# Design review: an antibody Fv against a glutaredoxin domain-containing protein

The target was a glutaredoxin domain-containing protein from Saccharomycetaceae.

Target sequence: MVSQETINHVKDLINEKDVFVASKSYCPYSKAALNTLFTELNVPTSKALVLQVNQLPEGSDIQDALLELTGQRTVPNIYIKGKHIGGNDDLQILKQSGKLEKLLEGILE

Starting Fv, numbered sequentially along each chain: VH: EVQLQQSGPELVKPGASVKMSCKASGYTFKKYSIHWVKQKPGQGLEWIGFITPKFNLIKYNEKFKGKATLTSDKSSSTAYMELSSLTSKDSAVYYCARGEFIDSAMDYWGQGTTLTVSS VL: DVLMTQTPLSLPVSLGDQASISCRSSQSVLLNREENFLEWYLQKPGQSPKLLIYKASERESGVPDRFSGSGSGTDFTLKISRVEAEDLGVYYCFQNLHLPFTFGGGTKLEIK

In silico complex, binder last:
Amino acid sequence: MVSQETINHVKDLINEKDVFVASKSYCPYSKAALNTLFTELNVPTSKALVLQVNQLPEGSDIQDALLELTGQRTVPNIYIKGKHIGGNDDLQILKQSGKLEKLLEGILE
Amino acid sequence: EVQLQQSGPELVKPGASVKMSCKASGYTFKKYSIHWVKQKPGQGLEWIGFITPKFNLIKYNEKFKGKATLTSDKSSSTAYMELSSLTSKDSAVYYCARGEFIDSAMDYWGQGTTLTVSS
Amino acid sequence: DVLMTQTPLSLPVSLGDQASISCRSSQSVLLNREENFLEWYLQKPGQSPKLLIYKASERESGVPDRFSGSGSGTDFTLKISRVEAEDLGVYYCFQNLHLPFTFGGGTKLEIK
């Protein structure tokens, strides 16, 4: 069971920057999401927090906290401006429809 | 108050092009999308595409790629749609509508521009 | 393309009746198990469409509370608790999640 302290810490991380992504460095869906955000759409790295949870000792605890907060333990796990976007499939739907660019307004300026 | 004023009716020959306008007032033009919607006489509504002037972000219904070209002029708060290679199938009323930021609901509509293509 | 199927195509009513209009999408319009990208529009005779409901259930400002939207995913309903003369016209559902964005075929609400 994940502690309330860990849940509160993850809430702070989600809101620290405009974009939050929990990722695993080997995951092709995480790589696709990061490519979309940082290469295709040029989100500034200064406005994003990307956690490679496979490379953090607390990574499993972070995923447990995200499961409690969102119902999603899987990566990528994406927030934009504090809104839970979901995974890579959700991100790509938003991109294809033009909604992702609208959500990122102000970030890309 | 938000208003979208569309250009007047057009009567054109097959093979021609037409460029119609949608002038916005009462809000910050560049921050909202402008959608275009087709309605043939006595028929339903068909989404053509949108433009978001701040980013010049343009999305088309694939059915209208090559037929419709969307542009905007931020200095005059005006969106444009050009229809090319006109045929009788293009005869319709064309609406512009403002899309809300983020949620994309078309909350304000122009009065429509009637296009008649006849030989 | 996401096919939006409305039933009935024509709905004759007397003033004061309840009316119920169904919209079914061929693909889910629910994003991340949270938000439905489904809207309802009314087009009165000779007029432009007017937004009534967005996010499946949220009334647009100025829309009377006799209009209510419900449903999620692929099945949606618009209800009018007491039909008034100003409610007559053609109702369209619309999805704006998947390109191309698509309208339903329309439901004509008319007097018996």

All structures were predicted, and every binding outcome was computed from their interfaces rather than measured.

## 1. Heavy L57I/light N32S

Heavy L57, in CDR-H2, rested against target G98 and E101. Light N32, in CDR-L1, hydrogen-bonded to target H84 and the backbone of H84 and I85, lay against I85, and bonded to D90 through its own backbone.

The variant was predicted to weaken binding, so the starting design remained the parent sequence. Heavy I57 kept only the E101 contact, and light S32 only the backbone bond to D90. Serine was probably too short to reach the target strand, although either change could have contributed.

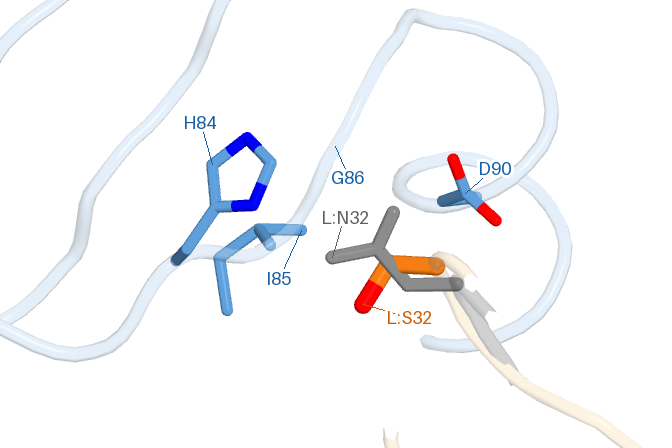
Light N32S, with the old side chain in gray, the new one in orange, and target H84, I85, G86 and D90 in blue. Throughout, dashed lines are the polar contacts of just the one model drawn; the text follows the consensus of the predictions, so the two can differ.

## 2. Light R33D/F101L

Light R33, in CDR-L1, grazed target T70, G71 and Q72, while light F101, in CDR-L3, sat against target S97.

This pair came out far behind in the prediction and was dropped. The Fv could not be placed on the target with confidence, leaving no contacts to explain the loss or assign it to either change.

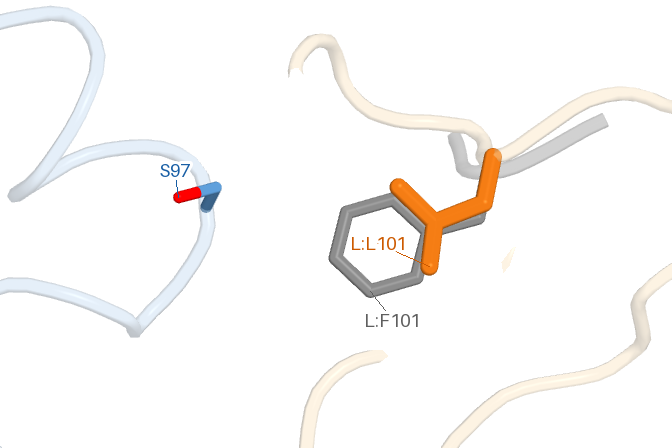
Light F101L beside target S97.

## 3. Light N96E

Light N96, in CDR-L3, used its backbone to hydrogen-bond to target K99.

Predicted binding was essentially unchanged, and the parent sequence stood. Glutamate kept the backbone bond and added a salt bridge to K99. The cost of stripping water from the charged groups may have offset their attraction.

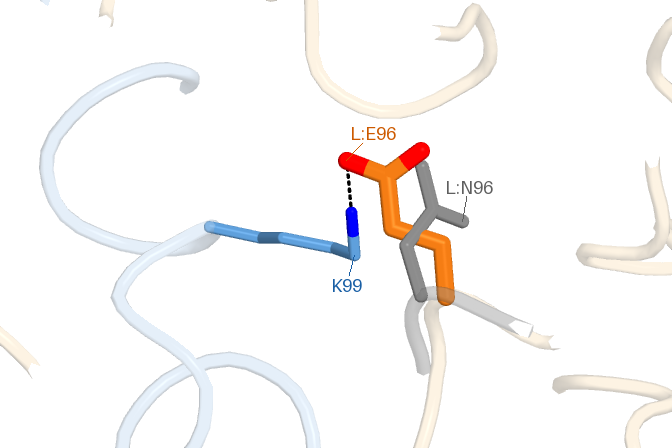
Light N96E next to target K99.

## 4. Heavy D103S/light L99V

Heavy D103, in CDR-H3, had no lasting contact with the target. Light L99, in CDR-L3, lay against target Q96 and S97.

Together the changes were predicted to improve binding, and both entered the parent sequence. Heavy S103 also lacked a steady partner, and light V99 touched only S97, so the contacts did not explain the gain. The smaller side chains may have let the loops settle more comfortably, but neither change was tested alone.

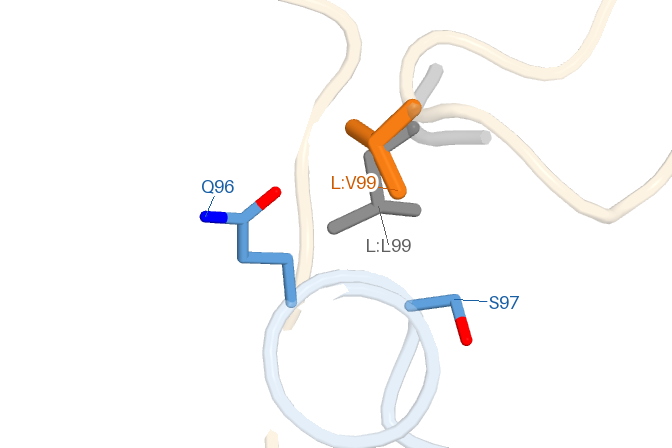
Light L99V with target Q96 and S97.

## 5. Heavy F55T/S104N

Heavy F55, in CDR-H2, covered target E101, K102 and E105. Heavy S104, in CDR-H3, only brushed target K99 and K102.

The variant was predicted to destabilize the complex severely and was not kept. Heavy T55 made no persistent contact, while heavy N104 just reached target S97 and K99. Threonine was probably too small to cover the carbon-rich stems of the charged target side chains, though the asparagine may have shared the blame.

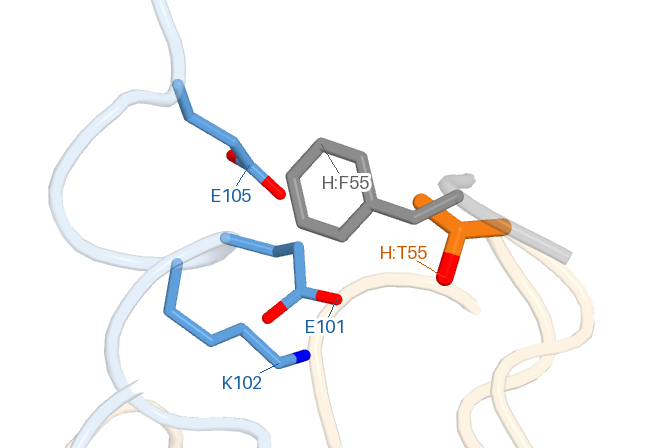
Heavy F55T alongside target E101, K102 and E105.

## 6. Heavy F50R/light L31I

Heavy F50, in CDR-H2, made glancing contact with target S97 and G98. Light L31, in CDR-L1, nestled against D90, I93 and L94 on a target helix.

In the prediction this variant fell far behind the parent sequence, which was retained. No reliable binding arrangement emerged, so the cause remained uncertain. A partly buried arginine or a poorly fitting branched isoleucine could each have been disruptive.

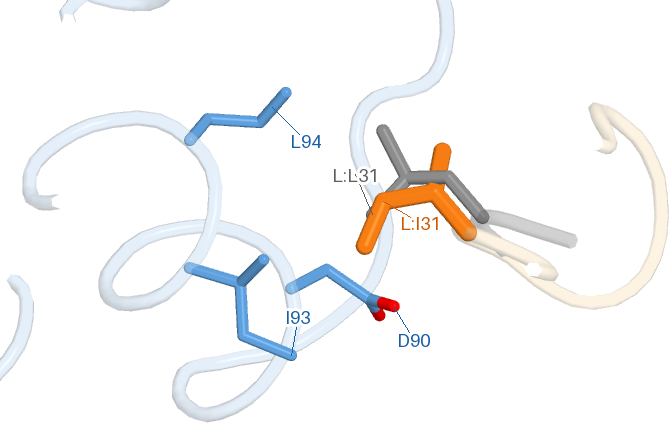
Light L31I with target D90, I93 and L94.

## 7. Light N32T

Light N32 held its hydrogen bonds to the target strand at H84 and I85 and its backbone bond to D90, while also leaning on I85 and D90.

This single change was predicted to impair binding greatly and was discarded. Threonine touched H84 and I85 but made none of the hydrogen bonds, and neighboring light L31 lost its contact with target I93. The asparagine amide, which can both donate and accept hydrogen bonds, probably fastened the loop to the strand and helped position L31.

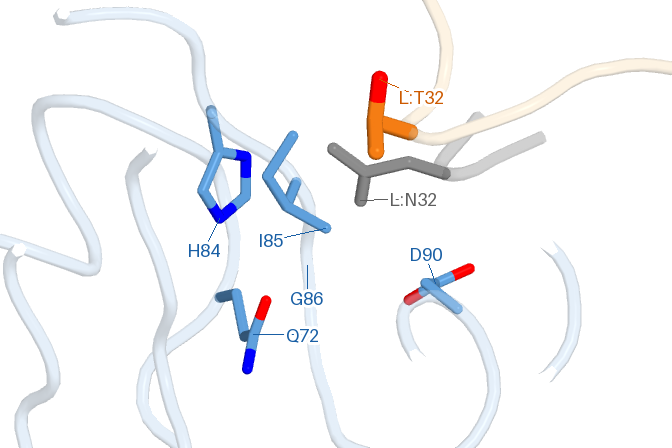
Light N32T among target Q72, H84, I85, G86 and D90.

## 8. Heavy S104D

Heavy S104 lay just within reach of target K99 and K102.

Aspartate was predicted to strengthen binding and joined the parent sequence. It formed salt bridges with K99 and K102. A negative charge shared between neighboring lysines was the likely benefit, at a position where serine had offered little.

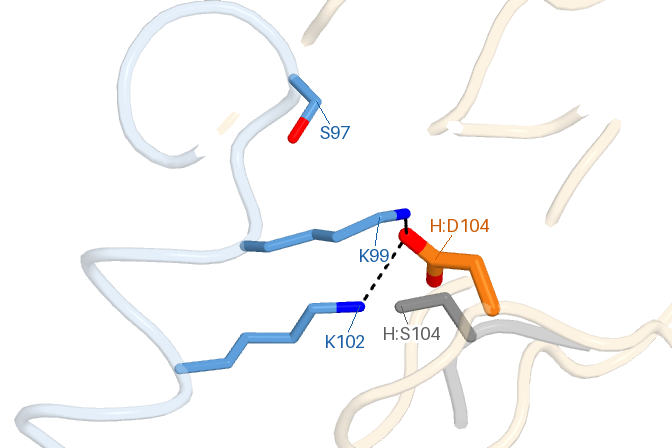
Heavy S104D near target S97, K99 and K102.

## 9. Heavy D104Q/light N32I

Heavy D104 paired with target K99 and K102, and light N32 made its hydrogen bonds to target H84, I85 and D90.

The changes were predicted to weaken binding sharply, and neither was kept. Heavy Q104 offered a hydrogen bond to K99 in place of the salt bridges, and light I32 merely rested on I85. Light L31 again lost target I93, while heavy K59 gained contact with target Q96. Losing the charge pairing and the strand hydrogen bonds probably both mattered, given the earlier single changes at these positions.

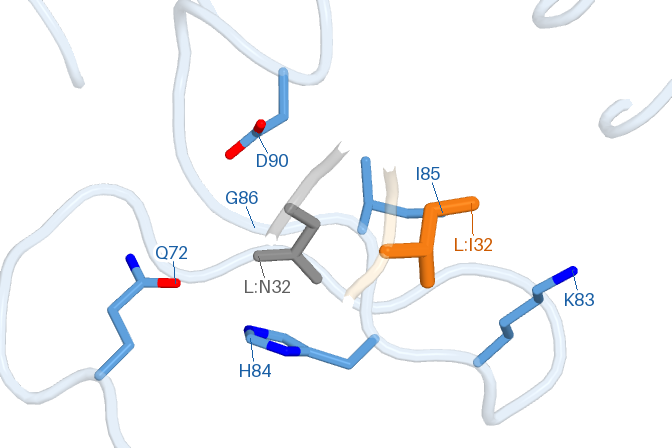
Light N32I amid target Q72, K83, H84, I85, G86 and D90.

## 10. Light R33N/E34Y

In CDR-L1, light R33 skimmed target T70, G71 and Q72, and light E34 made faint contact with target H84.

The variant came out behind in the prediction and was set aside. Light N33 had no stable partner, and light Y34 brushed target K83, H84, I85 and L103 without settling against them. Such loose contacts may not have repaid the loss of arginine's reach or of glutamate's charge near K83.

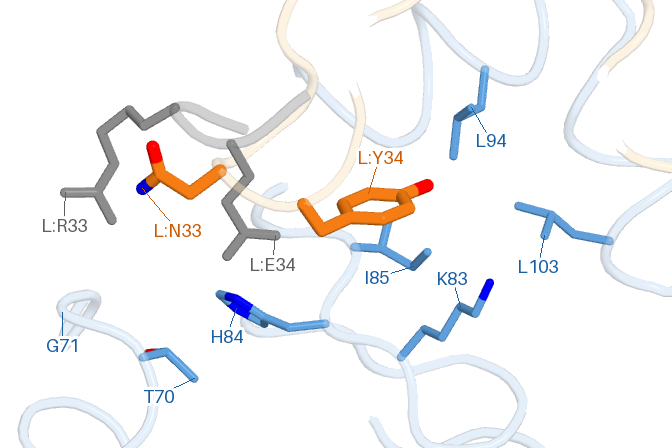
Light R33N/E34Y with target T70, G71, K83, H84, I85, L94 and L103.

## 11. Light R33I/V99L

Light R33 lay at the fringe of target T70, G71 and Q72, while light V99 sat against target S97.

The pair was predicted to destabilize the complex, leaving the parent sequence in place. Light I33 made no steady contact. The restored leucine touched target Q96 as well as S97, but heavy K59 lost a hydrogen bond to the Q96 backbone. Leucine may have crowded out that bond, although removing the arginine could also have caused the decline.

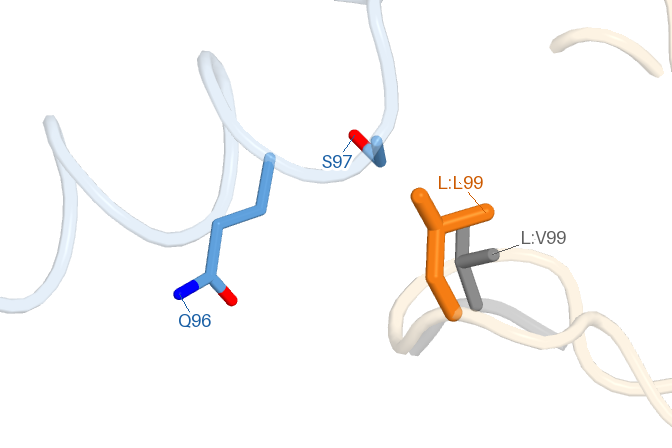
Light V99L beside target Q96 and S97.

## 12. Light V99T

Light V99 rested on target S97, near the end of a helix.

The prediction put threonine about level with valine, and the parent sequence kept V99. Threonine preserved the S97 contact and added a hydrogen bond to target Q96. The two side chains have similar shapes, and the new bond probably did little more than replace one to water.

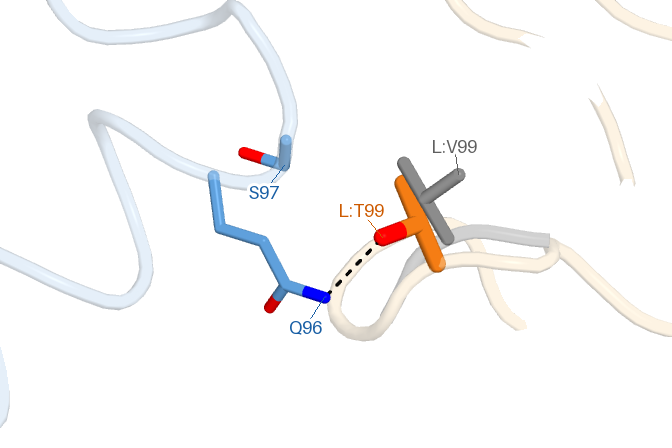
Light V99T next to target Q96 and S97.

## 13. Light N32Q

Light N32 engaged target H84 and I85 through its side chain and D90 through its backbone.

Glutamine was predicted to impair binding severely and was not carried forward. It lay against target H84, I85 and G86 and hydrogen-bonded to D90, but the bonds to the strand disappeared, as did the contact of light L31 with target I93. An amide alone was apparently insufficient: the extra methylene probably put it out of register with the strand.

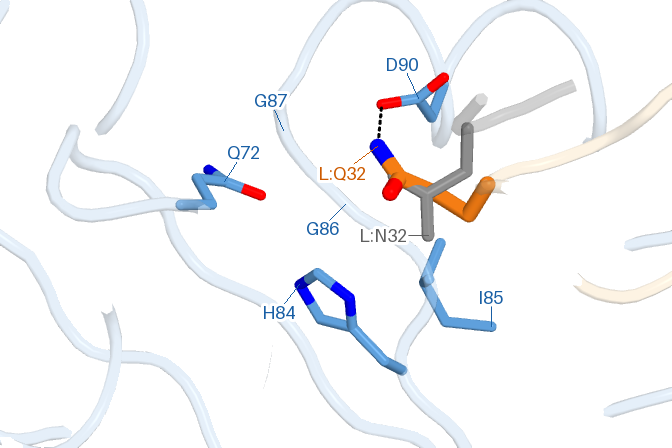
Light N32Q among target Q72, H84, I85, G86, G87 and D90.

## 14. Heavy T52Q/light L97V

Heavy T52, in CDR-H2, grazed target K102. Light L97, in CDR-L3, pressed against target I93.

These changes were predicted to weaken binding and were dropped. Heavy Q52 found no lasting partner, and light V97 only brushed target I93, S97 and K99. Poorer hydrophobic coverage of I93 by the shorter valine was a plausible cause, but its effect was not separated from that of the glutamine.

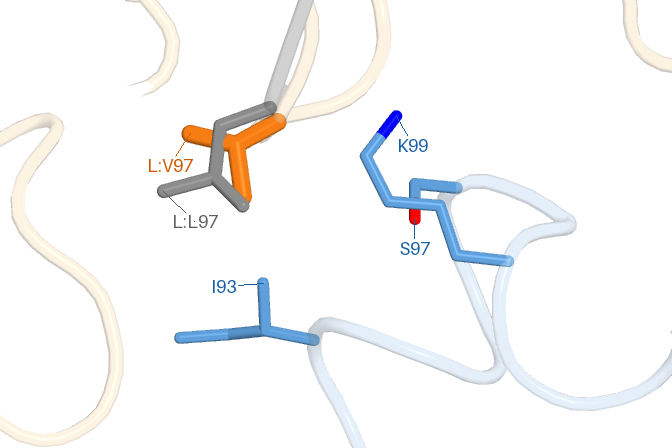
Light L97V with target I93, S97 and K99.

## 15. Heavy F55M/light N96S

Heavy F55 lay across target E101, K102 and E105, and the backbone of light N96 bonded to target K99.

This variant came out ahead in the prediction, and both changes were kept. Each new residue preserved its predecessor's contacts. Nearby, heavy L57 traded target E101 for K102, heavy K59 gained contact with target S97, and the backbone of heavy I102 formed a hydrogen bond to target K99. Flexible methionine and compact serine may have let the surrounding loops seat better, though neither could be credited alone.

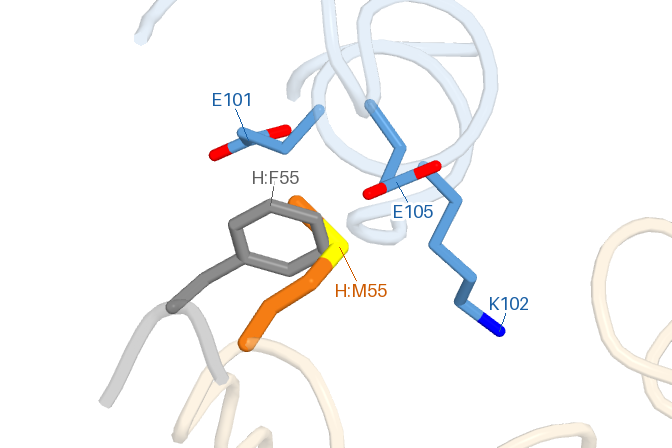
Heavy F55M alongside target E101, K102 and E105.

## The best design

Variant 15 was the best overall, carrying heavy F55M/D103S/S104D and light N96S/L99V. It came out far ahead of the starting design in the prediction, with a confidently modelled interface.

Final sequence: VH: EVQLQQSGPELVKPGASVKMSCKASGYTFKKYSIHWVKQKPGQGLEWIGFITPKMNLIKYNEKFKGKATLTSDKSSSTAYMELSSLTSKDSAVYYCARGEFISDAMDYWGQGTTLTVSS VL: DVLMTQTPLSLPVSLGDQASISCRSSQSVLLNREENFLEWYLQKPGQSPKLLIYKASERESGVPDRFSGSGSGTDFTLKISRVEAEDLGVYYCFQSLHVPFTFGGGTKLEIK

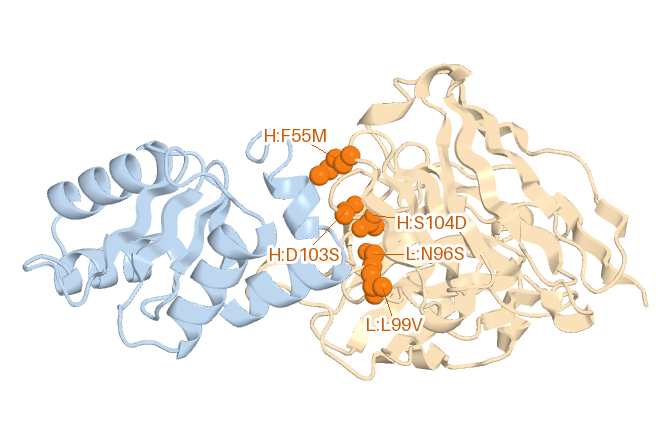
The whole final complex, with the target in pale blue, the Fv in pale orange, and side chains that differ from the start as orange spheres.

## What this target wants from a binder

The predictions most clearly favored asparagine at light 32, facing the target strand at H84 and I85, and aspartate at heavy 104, pairing with target K99 and K102. Single changes supported both preferences. Salt bridges from light E35 to target K83 and from heavy K54 to target E105 were present in the starting and final models but were never tested.

Around these polar anchors, the predictions favored hydrophobic side chains with enough reach: leucines at light 31 and 97 against target I93, and methionine or phenylalanine at heavy 55 over target E101, K102 and E105. That evidence came from paired changes and was less certain. Compact valine or threonine suited light 99 beside target S97, while light 96, which bonded through its backbone, tolerated several polar residues.

The changes most worth avoiding were replacements of light N32, even by glutamine. Variants that shortened heavy 55 to threonine or altered heavy F50, T52 or L57 or light R33, E34 or F101 also fell behind, always with a second change present. An extra salt bridge at light 96 or hydrogen bond at light 99 was not enough to improve predicted binding.